Designing a nanobody against 2DS25.1

A lone tryptophan sits on a helix of 2DS25.1, a computationally designed protein, offering a broad ring beside a strand rich in valine. This protein is our target, and the binder is a nanobody.

Target sequence: DEEEIQKAIEELLRKGVSEEEAAIIIVQRFNVAVVVVVQDERQAKHISEYIRRYIPEADVILFANIVVIKVETHELRKRVWEAAQKAY

Starting nanobody: EVQLVESGGGLVQPGGSLRLSCAASGRGVRLLSMAWFRQAPGQEREFVAGIDLLLGRILYADSVRGRFTNSRDNSKNTLYLQMNSLRAEDTAVYYCAAHNIWDVDGLDERGLYIYWGQGTLVTVSS

Computed backbone of the complex, before any changes:
Amino acid sequence: DEEEIQKAIEELLRKGVSEEEAAIIIVQRFNVAVVVVVQDERQAKHISEYIRRYIPEADVILFANIVVIKVETHELRKRVWEAAQKAY
Amino acid sequence: EVQLVESGGGLVQPGGSLRLSCAASGRGVRLLSMAWFRQAPGQEREFVAGIDLLLGRILYADSVRGRFTNSRDNSKNTLYLQMNSLRAEDTAVYYCAAHNIWDVDGLDERGLYIYWGQGTLVTVSS
């Protein structure tokens, strides 16, 4: 659930958890399938927008330079890898 | 951009040992996955060992489990592969691979990796 993940991230950041530690926590709590870390927020936004268009089934959450992606199947995860690589 | 440079390959007798190194350099990209793949003549590139830099998991191909050890130094910019009890079947060009993508189950998948080194040859022969 994209909304639940977003709220959890906001709470962690408000409590002072670093962005990278927040990603680790979110991966474990929400069974997140893919994390992409890029150079800056502009790249993260670009990749997140591309993944949303290419894979509309994905829950995509962007914070700072990190993109967190949840999809339901292994085949969708491979499509996420391909999309992220192409968008990069 | 990230550059990967392998070293440590060579000729060794069966039963011997070698240690491969992969030096990662480059700006601005946090690596989340690194792995060793190998390719023998006429074969496809196959997974050997990998390390996930987000959660710290280490994965080995069944053919090398117990013989090879994957590790990284404290700086996290060099990946090592300690290869013991080498066999003729381990003869191959060994490639280092890396990516800024973490996947829950994809550490052994070639498709996860964007950055590749040029390879270092390991020959195991009498």

Numbering is sequential along each chain and follows no antibody scheme. The target's tryptophan is Trp81, which shares its helix with His74, Arg77, Lys78 and Gln85, and the strand runs from Ala33 to Val37. Of the nanobody's three binding loops, CDR3 lies along both strand and helix, while CDR1 and CDR2 reach the strand and a second helix carrying Glu20, Ile24, Val27 and Gln28. Every structure here, and every verdict on whether a mutation strengthens, weakens or maintains binding, comes from computation rather than measurement.

1. What happens when E109P puts a proline into CDR3? The design ranks far lower than the start, which remains the running best. The binder's Glu109 rests against the target's Trp81, but the proline variant cannot be placed on the target reliably, so there are no new contacts to compare. Losing the glutamate may matter, as may proline's restriction of the backbone.

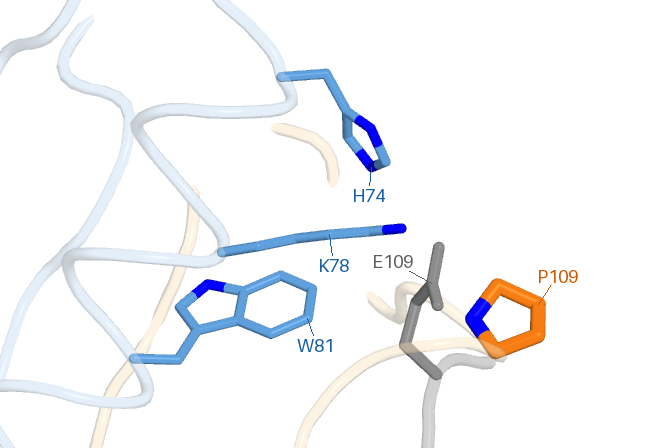
E109P is laid onto the earlier design's pose, with the old side chain gray, the new one orange, and the target's His74, Lys78 and Trp81 blue. These views use one predicted model apiece and draw its polar contacts as dashes; the text counts only contacts that most of the models share.

2. How does the binder fare with L31F in CDR1 and I114L in CDR3 together? Predicted affinity rises, and both mutations enter the running best. Binder position 31 makes no lasting contact as either leucine or phenylalanine, and position 114 lies against the target's Gln85 before and after. The contacts do not explain the gain, and neither mutation can take the credit alone.

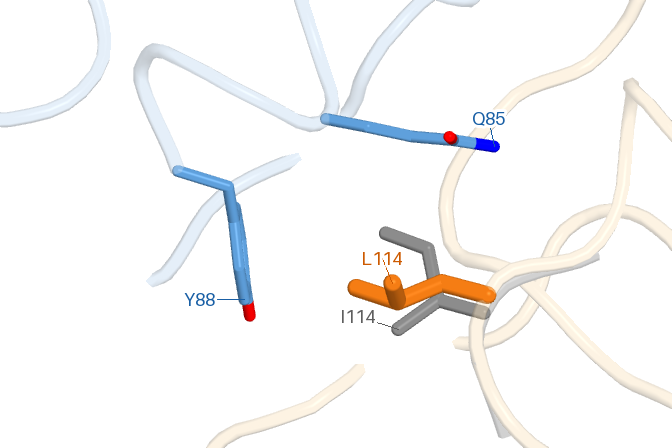
I114L is shown beside the target's Gln85 and Tyr88.

3. What if two CDR3 leucines change at once, through L112P and L114N? Predicted binding is much weaker, so both leucines stay. Pro112 still meets the target's Trp81, but Asn114 only grazes Gln85 and Tyr88. Although new contacts appear in the other loops, the binder's Asp103 loses its hydrogen bond to Trp81, and its Glu109 leaves both Trp81 and His74. CDR3 seems to shift on the helix, and either mutation could be responsible.

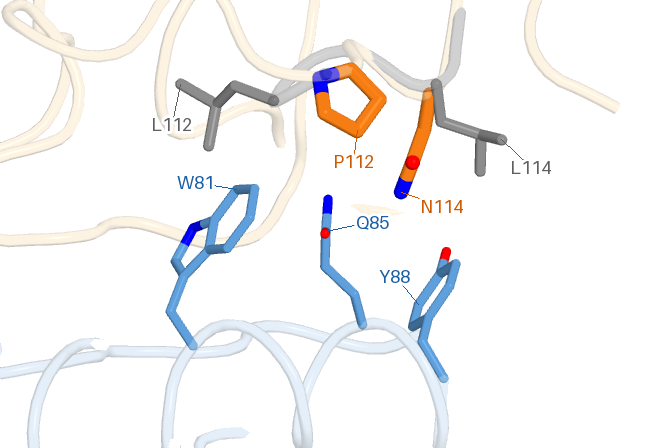
L112P and L114N appear with the target's Trp81, Gln85 and Tyr88, the old binder laid onto the new pose.

4. What does reversing a CDR3 charge with E109R do? It is predicted to be very damaging and is set aside. In the running best, Glu109 hydrogen-bonds to the target's His74 and leans on Trp81, whereas arginine finds no steady partner. A positive side chain is plausibly unwelcome beside a helix that already carries Arg77 and Lys78.

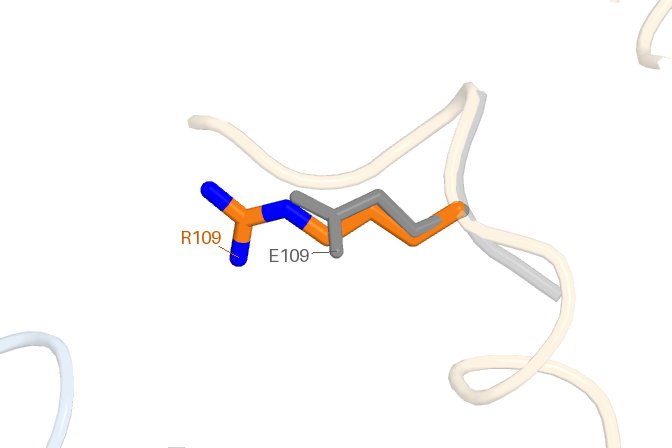
E109R is shown with the old binder laid onto the new pose and no target residue near enough to draw.

5. And if V104I adds a single carbon to a CDR3 side chain? The variant ranks lower, and valine stays. Both residues make a backbone hydrogen bond with the target's Ala33 and sit against it, but only valine also touches Arg77. This suggests a close fit where the target's strand and helix meet.

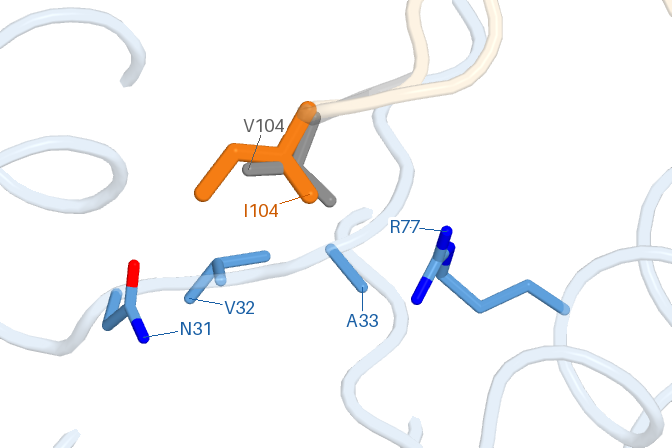
V104I is shown among the target's Asn31, Val32, Ala33 and Arg77.

6. What follows when Y113S trades a CDR3 ring for a small polar group? Predicted affinity falls, and the mutation is dropped. Tyr113 only brushes the target's Gln85, and serine has no regular contact. Among several changes elsewhere, the salt bridge with the target's Arg77 passes from the binder's Asp103 to its Asp105. The tyrosine may act indirectly, by supporting the loop's shape.

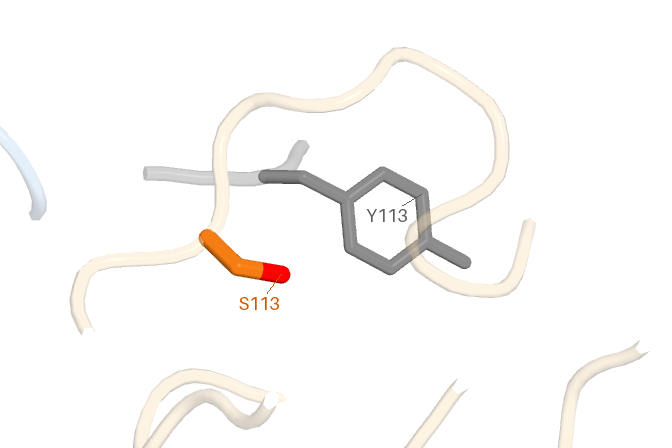
Y113S is shown with no target residue within drawing range.

7. How does G111S, which gives a CDR3 glycine a side chain, turn out? It ranks far lower, so glycine remains. Serine keeps the backbone hydrogen bond to the target's Gln85 and adds contact with Trp81, but the binder's Glu109 loses its hold on His74 and Trp81. Perhaps serine crowds that neighbor, or disfavors a bend that glycine allows.

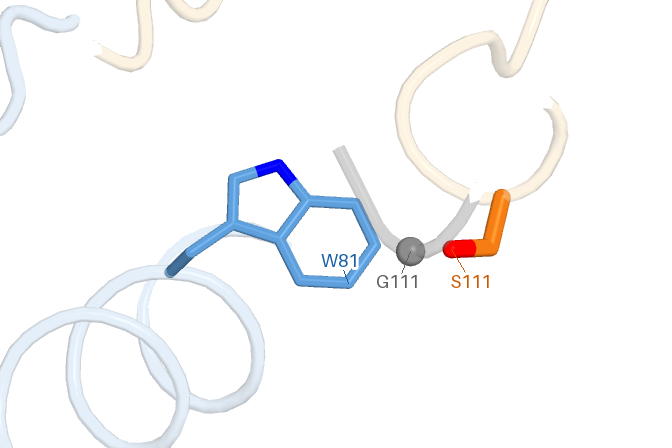
G111S is shown next to the target's Trp81.

8. What comes of D103Q, an acid-to-amide exchange in CDR3? Predicted binding is much weaker, and the running best stands. Asp103 lies against the target's Arg77 and Trp81, forming a salt bridge with the first and a hydrogen bond with the second. Glutamine, longer and neutral, retains only the packing against Trp81. A short, charged side chain appears suited to serving both partners at once.

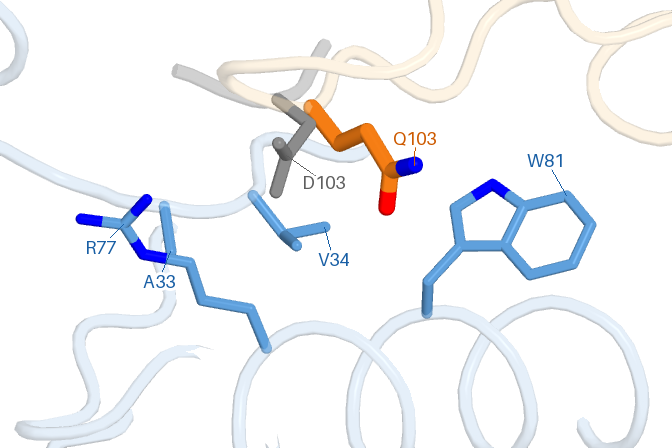
D103Q is shown with the target's Ala33, Val34, Arg77 and Trp81.

9. What about Y115S, at the end of CDR3? It is predicted to be harmless, ranking about the same, and the running best keeps its tyrosine. A faint contact with the target's Tyr88 disappears, while the backbone of the binder's Leu112 gains a hydrogen bond to Gln85. This ring seems to contribute little to the interface.

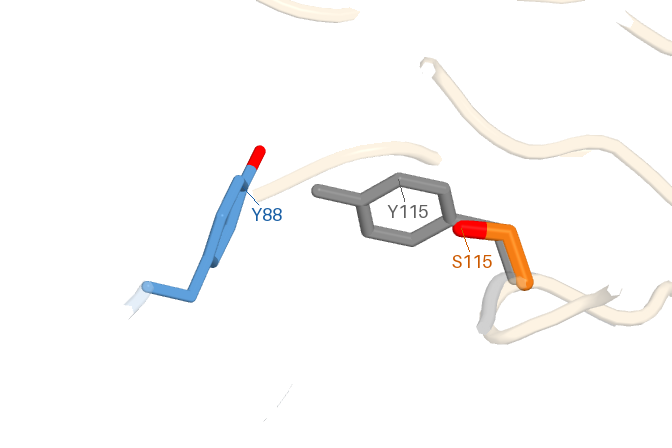
Y115S is shown near the target's Tyr88.

10. What happens if D105S removes a negative charge from CDR3? Predicted affinity falls sharply, so aspartate stays. Asp105 hardly reaches the target's Arg77, while serine hydrogen-bonds to it. Yet two other hydrogen bonds vanish, from the binder's Asp103 to Trp81 and from its Glu109 to His74. The new bond may come at the expense of the arrangement around it.

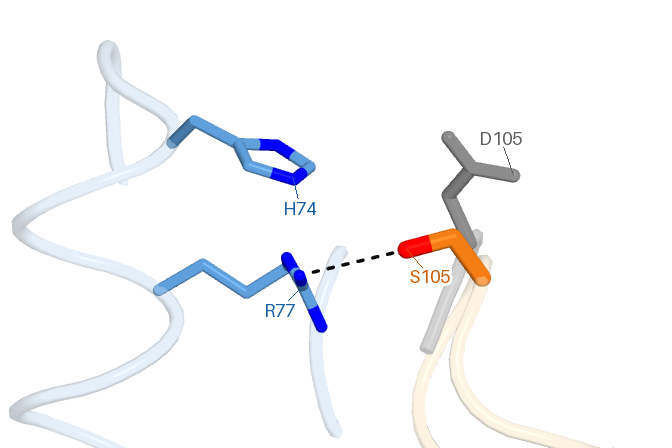
D105S is shown with the target's His74 and Arg77.

11. How does CDR2 respond to a larger side chain, with L55W? The mutation is predicted to be very harmful and is not kept. In the running best, Leu55 touches the target's Ile24, while tryptophan lies against Val27 and Gln28 instead. The rigid ring may fit this helix less comfortably, though the contacts alone do not account for so large a loss.

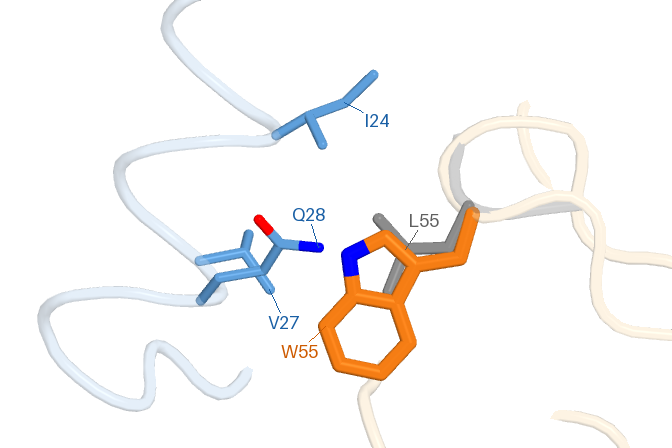
L55W is shown beside the target's Ile24, Val27 and Gln28.

12. What does L53M, also in CDR2, bring? The design ranks higher and becomes the running best. Neither leucine nor methionine is in steady touch with the target, so the contacts offer no explanation. One possibility is that the flexible, unbranched methionine settles better within the nanobody itself.

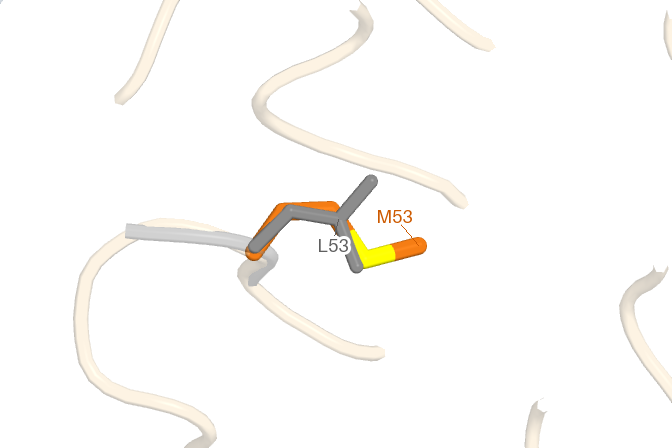
L53M is shown with no target residue close enough to draw.

13. What if V104W places a double ring in CDR3? Predicted binding is far weaker, and valine is retained. The backbone hydrogen bond with the target's Ala33 survives, but the packing against Ala33 and Arg77 is gone. New salt bridges, from the binder's Asp105 to Arg77 and its Glu109 to Lys78, do not make up the difference. As with isoleucine, the added bulk seems not to fit.

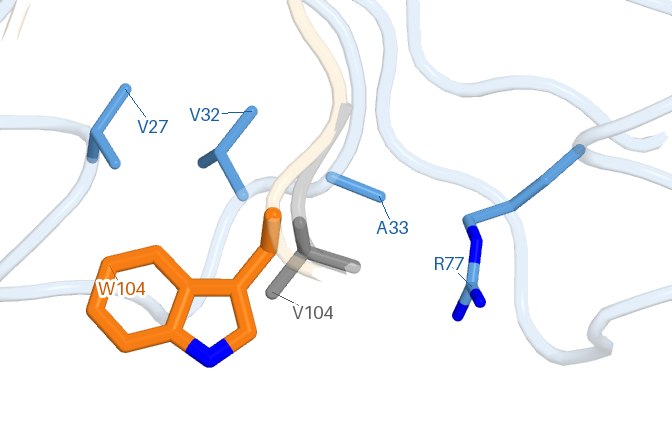
V104W is shown among the target's Val27, Val32, Ala33 and Arg77.

14. How does E109D fare, keeping a CDR3 charge on a shorter side chain? It ranks far lower and is left behind. Aspartate still touches the target's Trp81, but exchanges the hydrogen bond to His74 for a salt bridge with Lys78. Taken with proline and arginine, this suggests that the position needs glutamate's reach as well as its acidic tip.

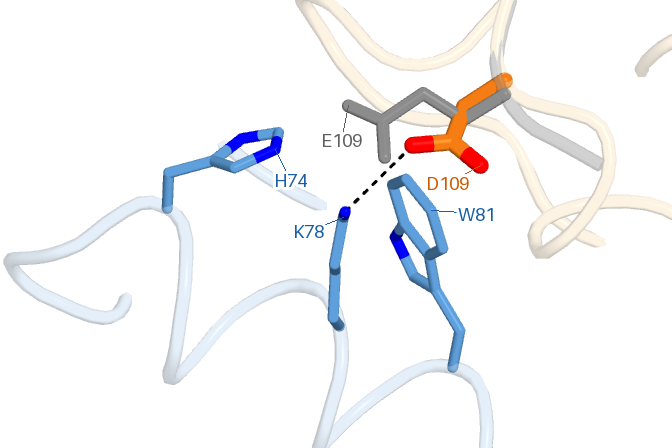
E109D is shown with the target's His74, Lys78 and Trp81.

15. What is the effect of H99T, near the start of CDR3? Predicted affinity rises greatly, and threonine joins the running best. His99 lies against the target's Gln85, whereas threonine has no steady contact. Three other binder residues gain instead: Ile101 meets Gln85, the Leu112 backbone hydrogen-bonds to it, and Leu114 reaches Tyr88. The smaller residue may let its neighbors close in on the target.

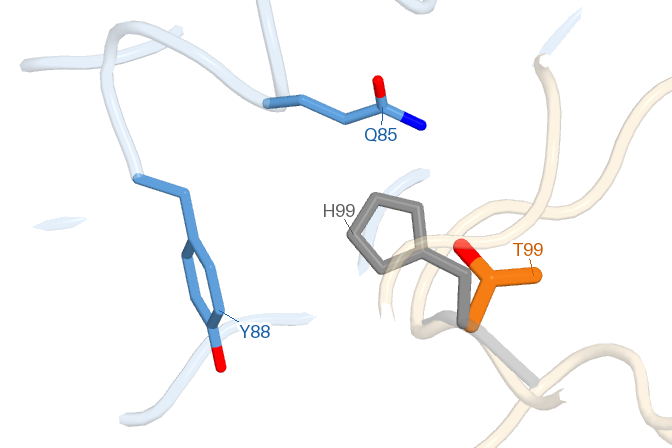
H99T is shown near the target's Gln85 and Tyr88.

16. Where does V104Y, with its single ring, leave this design? It ranks lower, so valine stays. Tyrosine only skims the target's Ala33, losing both the backbone hydrogen bond and the contact with Arg77, although the salt bridges seen with tryptophan reappear. Isoleucine, tryptophan and tyrosine all give up the packing against Arg77, which points to a space sized for valine.

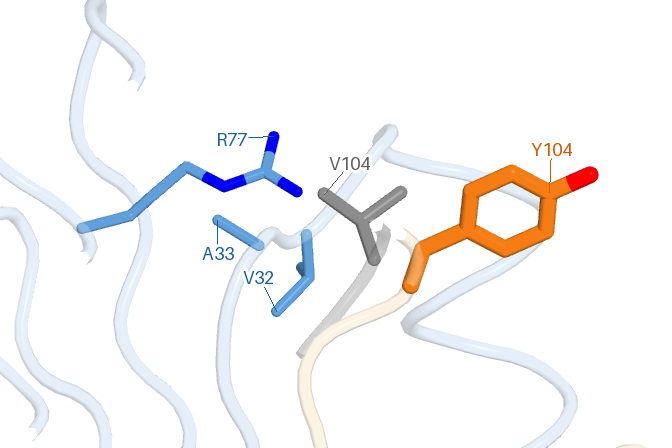
V104Y is shown with the target's Val32, Ala33 and Arg77.

17. What happens when Y113R brings a positive charge into CDR3? It is predicted to be highly damaging and is discarded. Arginine lacks even tyrosine's light touch on the target's Gln85. CDR1 picks up contacts with the target's Gln39, but the binder's Asp103 loses its hydrogen bond to Trp81, and its Val104 leaves Arg77. As with serine, these distant changes suggest that tyrosine helps organize the loop.

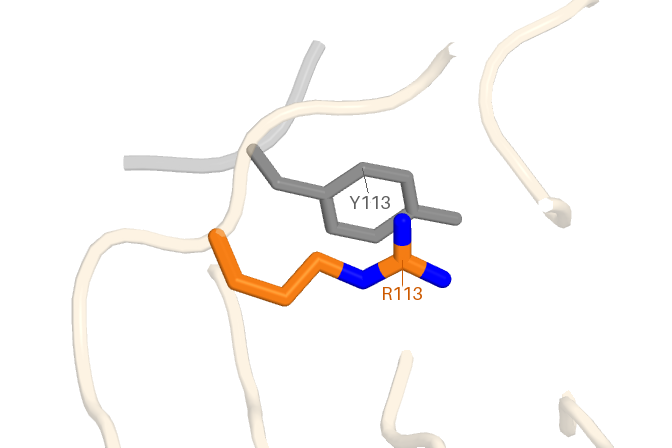
Y113R is shown without target residues, none being near enough to draw.

18. What do two isoleucines do, introduced by L32I in CDR1 and W102I in CDR3? Predicted affinity falls steeply, and neither is kept. Binder position 32 holds on to the target's Val37 but loses Val35. Trp102 spreads over the target's Val27, Ala33, Val34 and Val35, while Ile102 retains only the packing and backbone hydrogen bond with Val35. Less hydrophobic surface is probably buried, but this trial cannot divide the cost between the mutations.

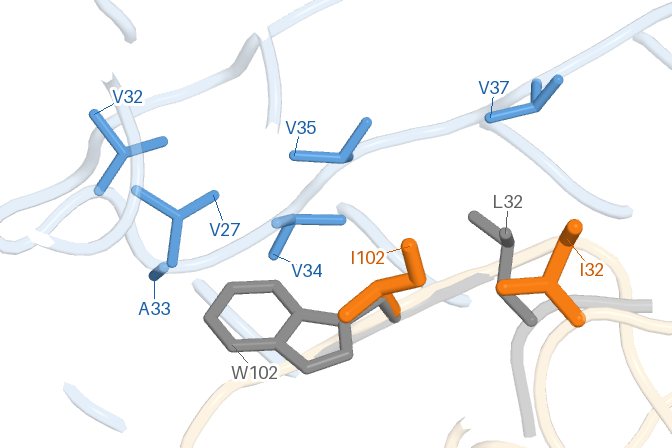
W102I and L32I are shown with the target's Val27, Val32, Ala33, Val34, Val35 and Val37.

19. And what does W102I do by itself? Predicted binding is much weaker, so tryptophan stays. Isoleucine again contacts only the target's Val35. The binder's unchanged Leu32 also slips off Val35, and its Val104 loses the backbone bond with Ala33. Replacing the tryptophan is thus enough for a large loss, probably because its ring both covers the strand and steadies its neighbors.

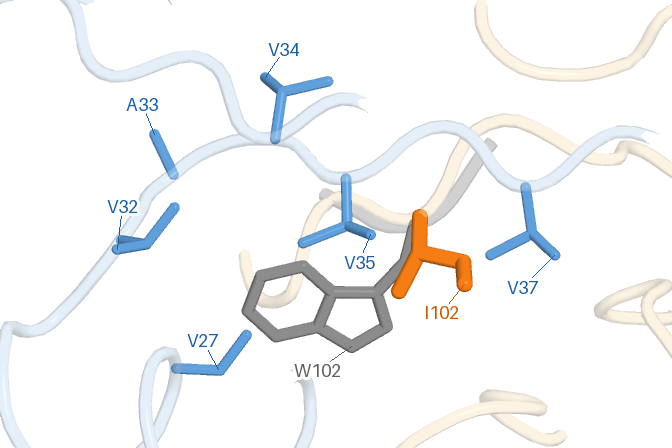
W102I is shown with the target's Val27, Val32, Ala33, Val34, Val35 and Val37.

The best design overall comes from trial 15 and carries L31F, L53M, H99T and I114L. It ranks far higher than the start, and its interface is predicted with confidence.

Final nanobody: EVQLVESGGGLVQPGGSLRLSCAASGRGVRFLSMAWFRQAPGQEREFVAGIDMLLGRILYADSVRGRFTNSRDNSKNTLYLQMNSLRAEDTAVYYCAATNIWDVDGLDERGLYLYWGQGTLVTVSS

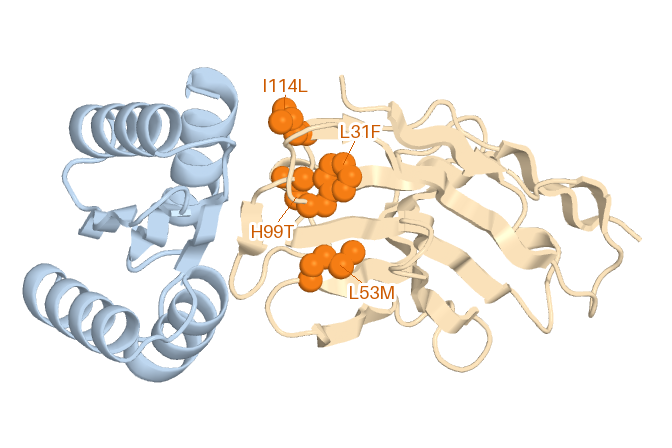
The whole final complex is shown with the target pale blue, the binder pale orange, and the side chains that differ from the start as orange spheres.

So what does this target want from a binder? Along the strand, the predictions favor a CDR3 that pairs backbone to backbone, with the binder's Asn100, Trp102 and Val104 bonding to the target's Val37, Val35 and Ala33. They prefer a broad aromatic ring at 102 and a compact hydrophobic side chain at 104. The binder's Leu32, Leu54 and Leu55 extend the hydrophobic cover, and its Arg30 forms a salt bridge with the target's Glu20, though no trial tests positions 30, 54 or 100.

Around the target's Trp81, the predictions favor two binder acids of particular lengths: aspartate at 103 for Arg77 and Trp81, and glutamate at 109 for His74 and Trp81. The binder's hydrophobic Ile101, Leu112 and Leu114 cover the stretch from Trp81 to Tyr88, apparently helped by threonine at 99, glycine at 111, aspartate at 105 and tyrosine at 113.

The predictions argue against adding bulk at binder positions 55, 104 or 111, giving up the ring at 102 or 113, and replacing the acids at 103, 105 or 109, even for a new hydrogen bond or salt bridge. They favor keeping this core intact and making modest changes around it, where a residue can matter without touching the target.